Scientist: The target is a non-specific lipid-transfer protein from Triticeae.

Target sequence: MSRSSSFAKASSLTVLLLLALALQQLEADMSMSCSGMLSDLSPCLGFLQGEEDYPSADCCDGASSLVAAAATTADRQEACECLKSAAGEGSAEATAARDLPADCGLSLPFTISPDVDCSQID

Starting binder: PISKETMQRYMLAAELIIELFKGSEEEVEEALEELIEAIKEENEEDAKIAAPFIKIFFRYWKRKRQ

Backbone model:
């Protein structure tokens, strides 16, 4: 419960978050990743959990940025694989995830669902 | 409200944990729960937003390793 104070500091919040900051700089120059996509969609949480009836402006901005960033077939397939995992927790979350693009006025080349075949996306 | 940069930092920490702790699903799950607790200690409101997305990322990782 307590208390290797040296280990706790070394494994703790500060070290991991500083390493994540360093990696964030590297990934900003690289391809899309699932961790990055999920961070962009963080403002959508209330809508995805059914706490809001409509996605907020910040949620739709994040979704729009994700769609704009998915420039290649590989990007779109990776987005599909990542977002498929968001749809799988429950029927309310799956419905919200499916409806999110249309509610934000966005077009995706695939439906966000636990059943989508991401390999078929161009 | 959580900033995009702060949320990116949390999600990258989750990805780093998975890369460093290449263990069983149970070991990775425990490490990610420790990350969520660390986020909560930093900012309890941030943890409410970050924890659901870290769990989605864990589900993505579990599916991809199969």
């Amino acid at each position: 419960m307590s208390r290797s104070s040296s280990f706790a500091k070394a494994s703790s919040l500060t070290v991991l978050l500083l390493l994540a900051l360093a990696l964030q700089q590297l990934e900003a120059d690289m391809s899309m990743s699932c961790s990055g996509m999920l961070s962009d969609l963080s403002p959508c949480l209330g809508f995805l959990q059914g706490e809001e009836d409509y996605p907020s402006a910040d949620c739709c901005d994040g979704a729009s940025s994700l769609v704009a960033a998915a420039a290649t077939t590989a990007d779109r397939q990776e987005a599909c694989e990542c977002l498929k995992s968001a749809a799988g927790e429950g029927s309310a979350e799956a419905t919200a995830a499916r409806d999110l693009p249309a509610d934000c006025g966005l077009s995706l080349p695939f439906t966000i669902s636990p059943d989508v075949d991401c390999s078929q996306i161009d | 409200p959580i900033s995009k940069e702060t949320m990116q930092r949390y999600m990258l920490a989750a990805e780093l944990i998975i890369e460093l702790f290449k263990g069983s699903e149970e070991e990775v799950e425990e490490a990610l729960e420790e990350l969520i607790e660390a986020i909560k200690e930093e900012n309890e409101e941030d943890a409410k937003i970050a924890a659901p997305f870290i769990k989605i990322f864990f589900r993505y990782w579990k599916r991809k390793r199969q």

All structures and binding effects here are computational predictions, with no experimental measurements behind them.

What happens with Phe53→Val and Tyr60→Phe in the binder?

Colleague: Predicted binding is reduced. Phe53 lies against the target's Leu38, Leu41, Ser42, Leu45 and Leu48, whereas valine reaches only Leu38. Phe60 lacks the hydroxyl for tyrosine's hydrogen bond to target Glu78, and the binder shifts. Either loss could matter, and the starting design remains the running best.

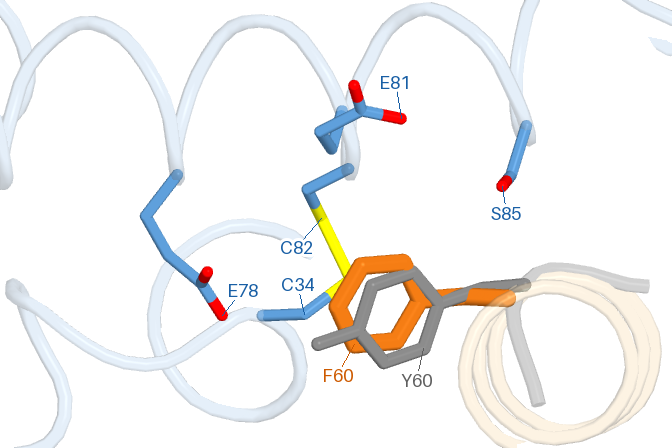
Tyr60→Phe near target Cys34, Glu78, Glu81, Cys82 and Ser85, with the old side chain gray, the new one orange and target residues blue. The close-ups each come from a single predicted structure, whose polar contacts are dashed; only those that persist from model to model count as bonds in the text.

Scientist: How about Leu12→Phe with Ala38→Phe?

Colleague: Predicted binding is essentially unchanged. The binder shifts, and its residue 12 trades the target's Ala20 and Gln24 for Met30. Ala38 touches target Leu13, but Phe38 finds no lasting partner. The larger rings seem to rearrange the packing without improving it, so neither is kept.

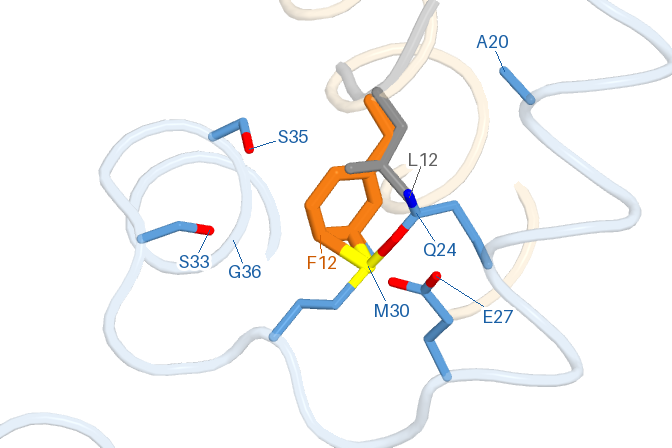
Leu12→Phe with target Ala20, Gln24 and Met30.

Scientist: And Arg9→Phe together with Ala38→Leu?

Colleague: Affinity is expected to stay about the same. Arg9 rests on target Leu17 and Ala38 on target Leu13, and neither replacement holds a steady contact. That suggests these contacts contribute little. The running best stays as it is.

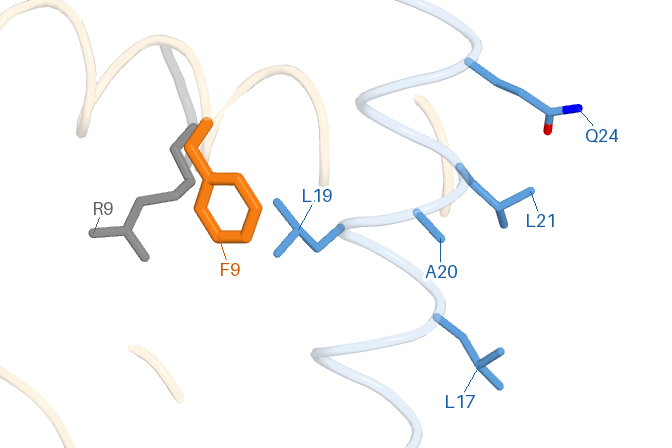
Arg9→Phe with target Leu17, Ala20 and Leu21.

Scientist: What do Met11→Glu and Ile56→Tyr do?

Colleague: This variant is expected to be a much weaker binder. Met11 normally meets the target's Ser35, Leu38 and Ser39, and Ile56 meets its Leu38, Ser85 and Ala86. The variant cannot be placed reliably, so its contacts are unknown. A charge and a bulky ring may both fit poorly around that shared leucine.

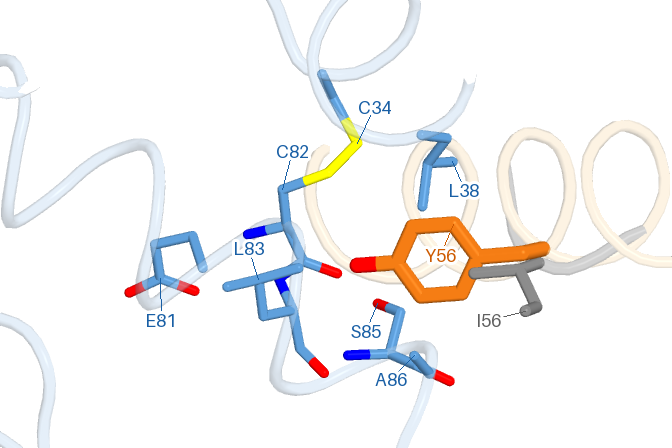
Ile56→Tyr, overlaid on the earlier design's pose, near target Leu38, Ser85 and Ala86.

Scientist: What about Ile49→Phe with Ile56→His?

Colleague: Predicted binding is greatly reduced. Ile49 sits against target Leu45, which Phe49 only grazes. His56 keeps target Ala86 and hydrogen-bonds to Glu89, but gives up Leu38 and Ser85 as the binder moves. The new polar contact apparently cannot make up for lost hydrophobic packing.

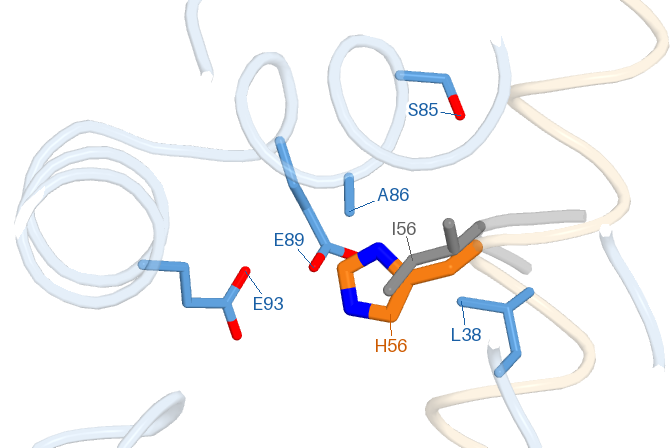
Ile56→His among target Leu38, Ser85, Ala86 and Glu89.

Scientist: How does the binder fare with Glu15→Asp and Arg59→Gln?

Colleague: The pair is expected to reduce affinity sharply. Glu15 hydrogen-bonds to target Ser35, and Arg59 forms a salt bridge with target Glu89. No dependable bound arrangement emerges for the variant. Aspartate may be too short to reach, and neutral glutamine cannot form a salt bridge, but the two effects are not separated.

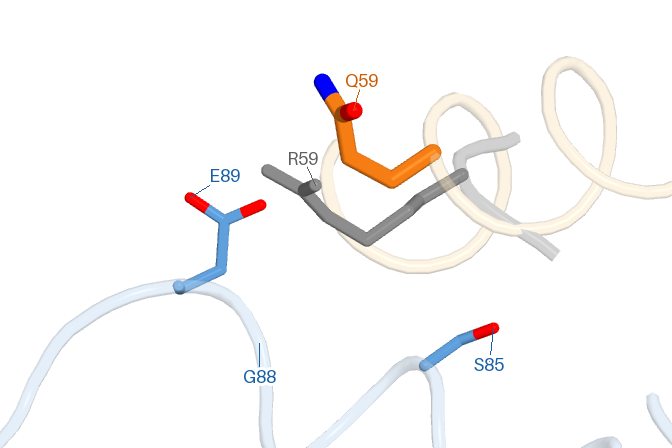
Arg59→Gln, overlaid on the earlier design's pose, near target Ser85, Gly88 and Glu89.

Scientist: What comes of Pro1→Ser and Gln8→Asp?

Colleague: Predicted binding is improved, and this becomes the running best. Binder residue 1 has no lasting contact either way. Gln8 hydrogen-bonds to target Gln24 and touches Ser39; in a shifted pose, Asp8 hydrogen-bonds to that serine, including through backbone. These bonds may outweigh the like charge of nearby target Asp40, though Ser1 could also contribute.

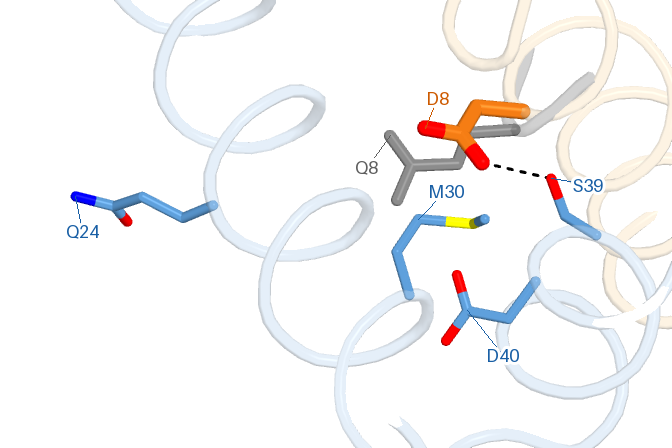
Gln8→Asp with target Gln24, Ser39 and Asp40.

Scientist: On that background, what about Phe57→Asp and Arg63→Lys?

Colleague: A far weaker binder is expected. Phe57 covers the target's Cys34, Ser35 and Leu38, while Arg63 makes a salt bridge with its Glu81 and hydrogen bonds to Ser85 and the Glu81 backbone. The variant's placement is uncertain. Burying aspartate where a ring sits is probably costly, and lysine keeps the charge without arginine's hydrogen-bonding geometry.

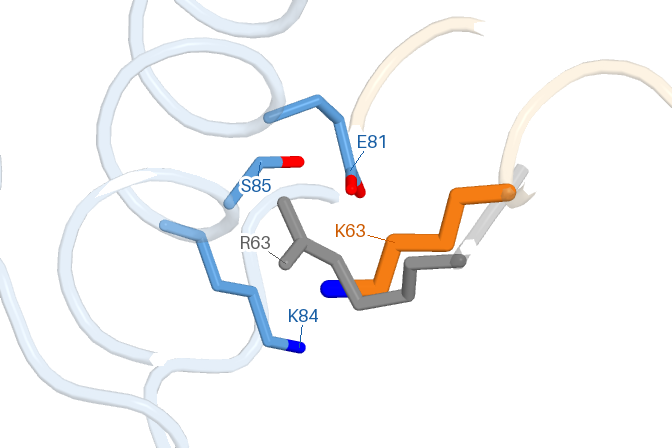
Arg63→Lys beside target Glu81, Lys84 and Ser85.

Scientist: And Glu19→Arg with Phe53→Met?

Colleague: Predicted binding is about the same, so neither is carried forward. Arg19 reaches target Leu26, where glutamate has no steady partner. Met53 retains the target's Leu38, Ser42 and Leu45 but loses Leu41 and Leu48. A long hydrophobic side chain seems a workable substitute for the ring, although Arg19 could be masking a cost.

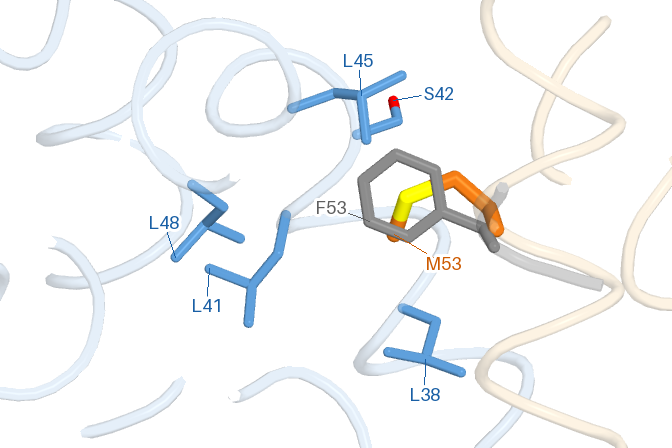
Phe53→Met with target Leu38, Leu41, Ser42, Leu45 and Leu48.

Scientist: What is the effect of Ile18→Val and Lys64→Gln?

Colleague: Together they are expected to enhance affinity, and both join the running best. Binder residue 18 has no stable contact before or after. Lys64's salt bridge with target Glu78 gives way to a glancing contact between Gln64 and target Glu81, and the binder's Arg63 loses its bonds to Glu81. The contacts do not explain this gain.

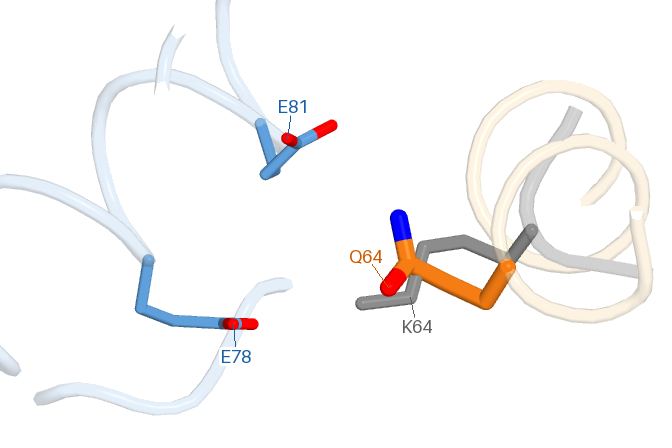
Lys64→Gln near target Glu78 and Glu81.

Scientist: What if Met11→Glu is paired with Phe57→Tyr?

Colleague: That variant is expected to be a weaker binder. Tyr57 keeps phenylalanine's target partners, Cys34, Ser35 and Leu38. Glu11 still touches target Ser35 and Ser39 but loses Leu38, and binder Arg59 loses its salt bridge. Removing methionine's hydrophobic contact is a plausible cause, though the added hydroxyl may share responsibility.

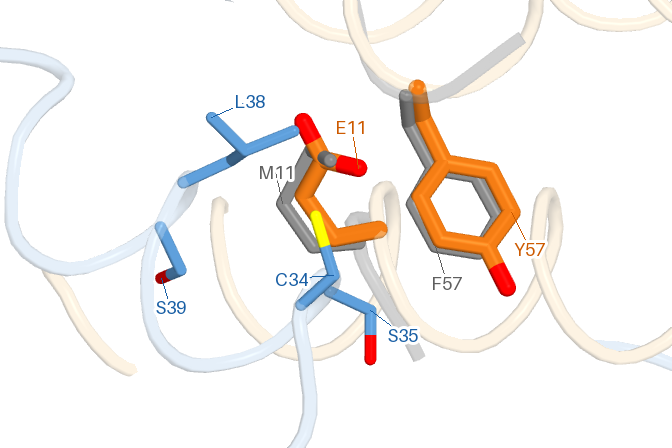
Phe57→Tyr and Met11→Glu with target Cys34, Ser35, Leu38 and Ser39.

Scientist: How do Ile17→Val and Leu35→Pro compare with the running best?

Colleague: They leave predicted binding roughly unchanged and are not kept. Neither binder position holds a steady target contact in this comparison, before or after. Proline often disrupts a helix, but no net penalty shows here.

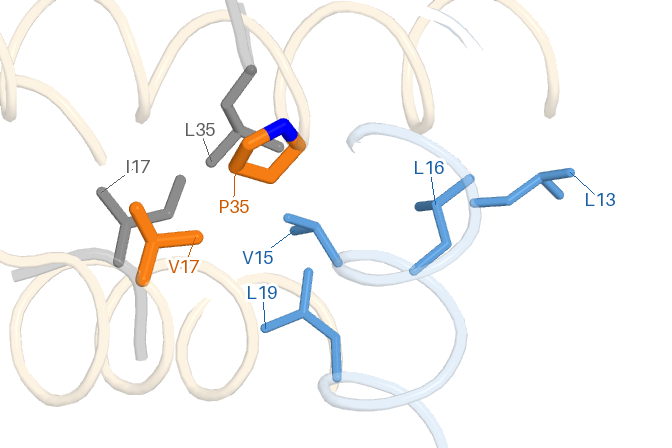
Ile17→Val and Leu35→Pro with target Leu13, Val15, Leu16 and Leu19.

Scientist: What about Ala13→Pro and Phe53→Lys?

Colleague: Expected affinity falls steeply. Ala13 only brushes target Ala20, while Phe53 fills the leucine-rich patch around target Leu45. The variant has no trustworthy pose. Lysine would bring a charge onto that oily surface, and proline may distort the binder's first helix; either could be enough.

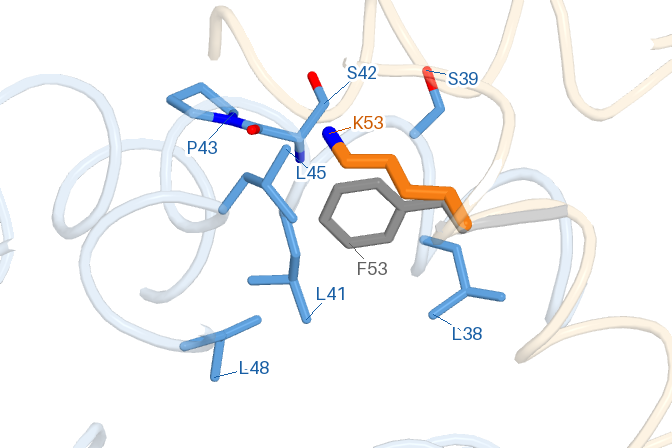
Phe53→Lys, overlaid on the earlier design's pose, near target Leu38, Leu41, Leu45 and Leu48.

Scientist: And Leu12→Lys with Arg63→Asp?

Colleague: Predicted binding is strongly reduced. In the running best, Leu12 lies against the target's Ala20 and Gln24, and Arg63 rests on its Lys84 and hydrogen-bonds to that backbone. The new contacts cannot be assigned with confidence. Lysine may spoil the packing, while aspartate could be repelled by target Glu81.

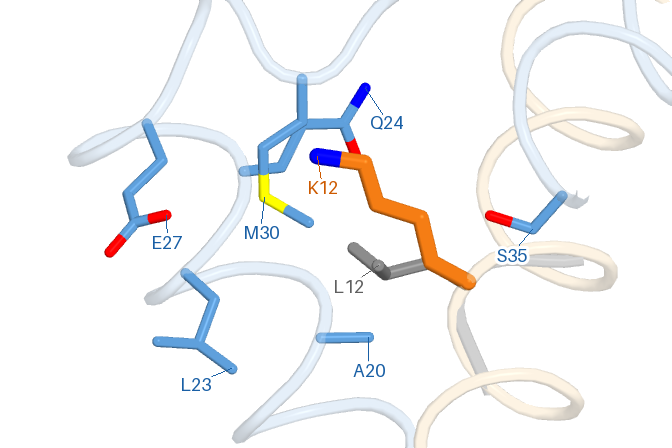
Leu12→Lys, overlaid on the earlier design's pose, near target Ala20, Leu23 and Gln24.

Scientist: What happens with Ile2→Pro and Ile49→Val?

Colleague: This variant is expected to be a stronger binder and becomes the running best. Ile2 only skims target Ser42, and Pro2 has no lasting contact. Val49 keeps isoleucine's contact with target Leu45 and adds Ser42, while binder Arg59 loses its salt bridge with target Glu89. Valine may fit more snugly, or proline may steady the loop at the start of the chain.

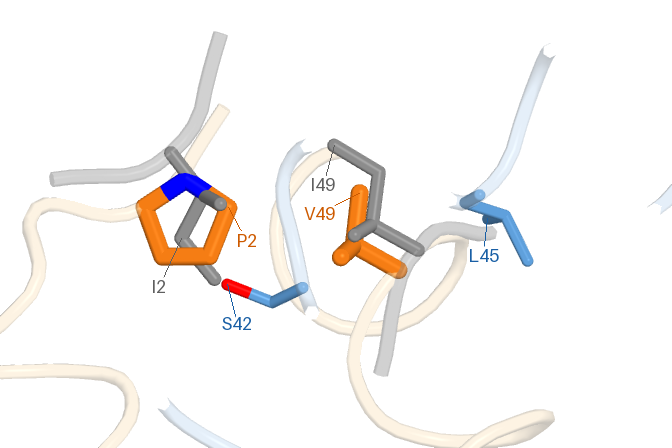
Ile49→Val and Ile2→Pro with target Ser42 and Leu45.

Scientist: How about Glu5→Pro and Lys55→His?

Colleague: No appreciable change in affinity is predicted, and the running best stands. Binder residue 5 just grazes target Gln24 in either form, and residue 55 has no steady partner in either. Both seem too peripheral for their charges to matter much.

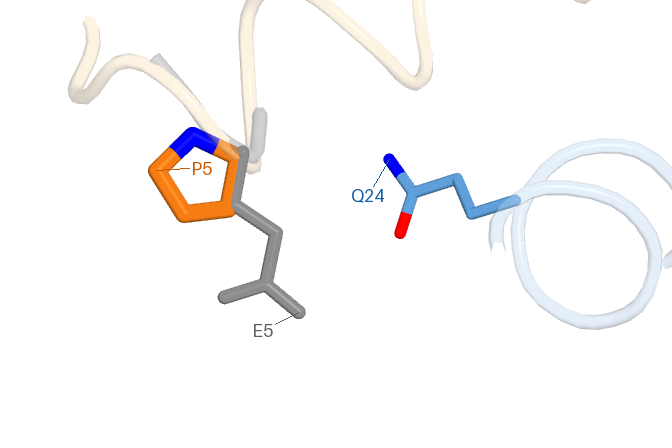
Glu5→Pro near target Gln24.

Scientist: What do Leu16→Gln and Gly23→Glu do in the binder?

Colleague: Predicted binding is much the same, so neither is adopted. The binder's Leu16 nestles against the target's Leu19, Ala20 and Leu23, and glutamine gives up those contacts. Binder residue 23, in a loop, has no stable contact either way. This suggests that the patch contributes less than its hydrophobic character implies.

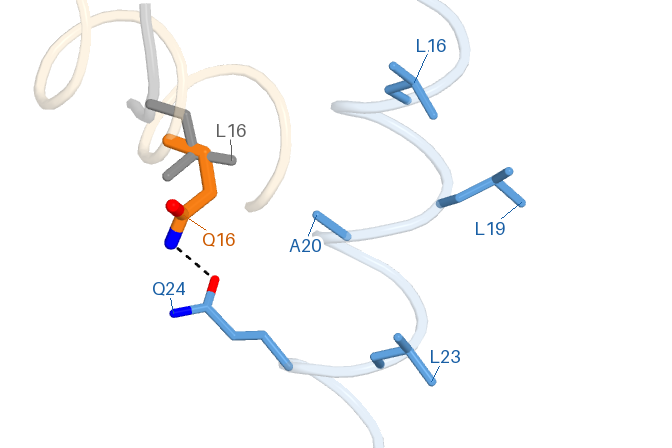
Binder Leu16→Gln with target Leu19, Ala20 and Leu23.

Scientist: Which design is best overall?

Colleague: The one carrying Pro1→Ser, Ile2→Pro, Gln8→Asp, Ile18→Val, Ile49→Val and Lys64→Gln. It is expected to be a much stronger binder than the starting design, and its interface is modelled with confidence.

Final binder: SPSKETMDRYMLAAELIVELFKGSEEEVEEALEELIEAIKEENEEDAKVAAPFIKIFFRYWKRQRQ

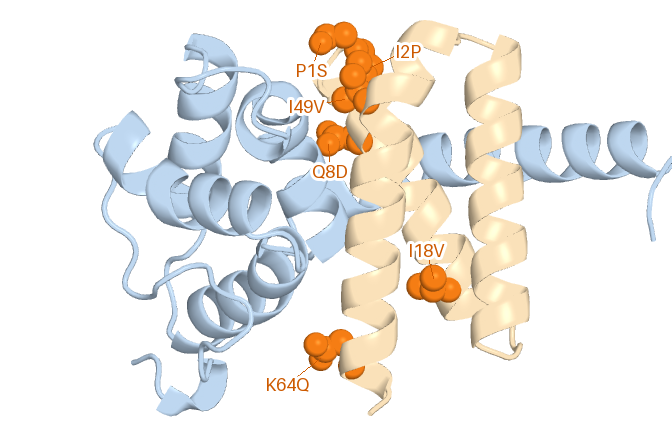
The final complex, with the target pale blue, the binder pale orange and side chains that differ from the start as orange spheres.

Scientist: So what does this target want from a binder?

Colleague: The replacements all come in pairs, so individual roles are inferences. The predictions favor hydrophobic cover over the target's Leu38 and its neighbors, supplied by the binder's Met11, Phe53, Ile56 and Phe57, with compact Val49 and Pro52 against target Leu45. Position 53 seems to need a large nonpolar side chain, and methionine may serve.

Around that core, they favor hydrogen bonds from binder Asp8 to target Ser39, Glu15 to target Ser35, and Tyr60 to target Glu78. Arg63 adds a hydrogen bond to target Ser85 and, in the final model, again forms its salt bridge with target Glu81. Binder positions 9, 16 and 38 appear more forgiving, and larger hydrophobic groups at 12 and 38 bring no predicted gain.

The predictions argue against charges at binder positions 11, 53 and 57, a small side chain at 53, and polar rings at 56. Variants that shorten Glu15 or replace Arg63 also fare badly, though their partner replacements may be responsible. The favored designs keep the hydrophobic core intact and make modest changes around its rim.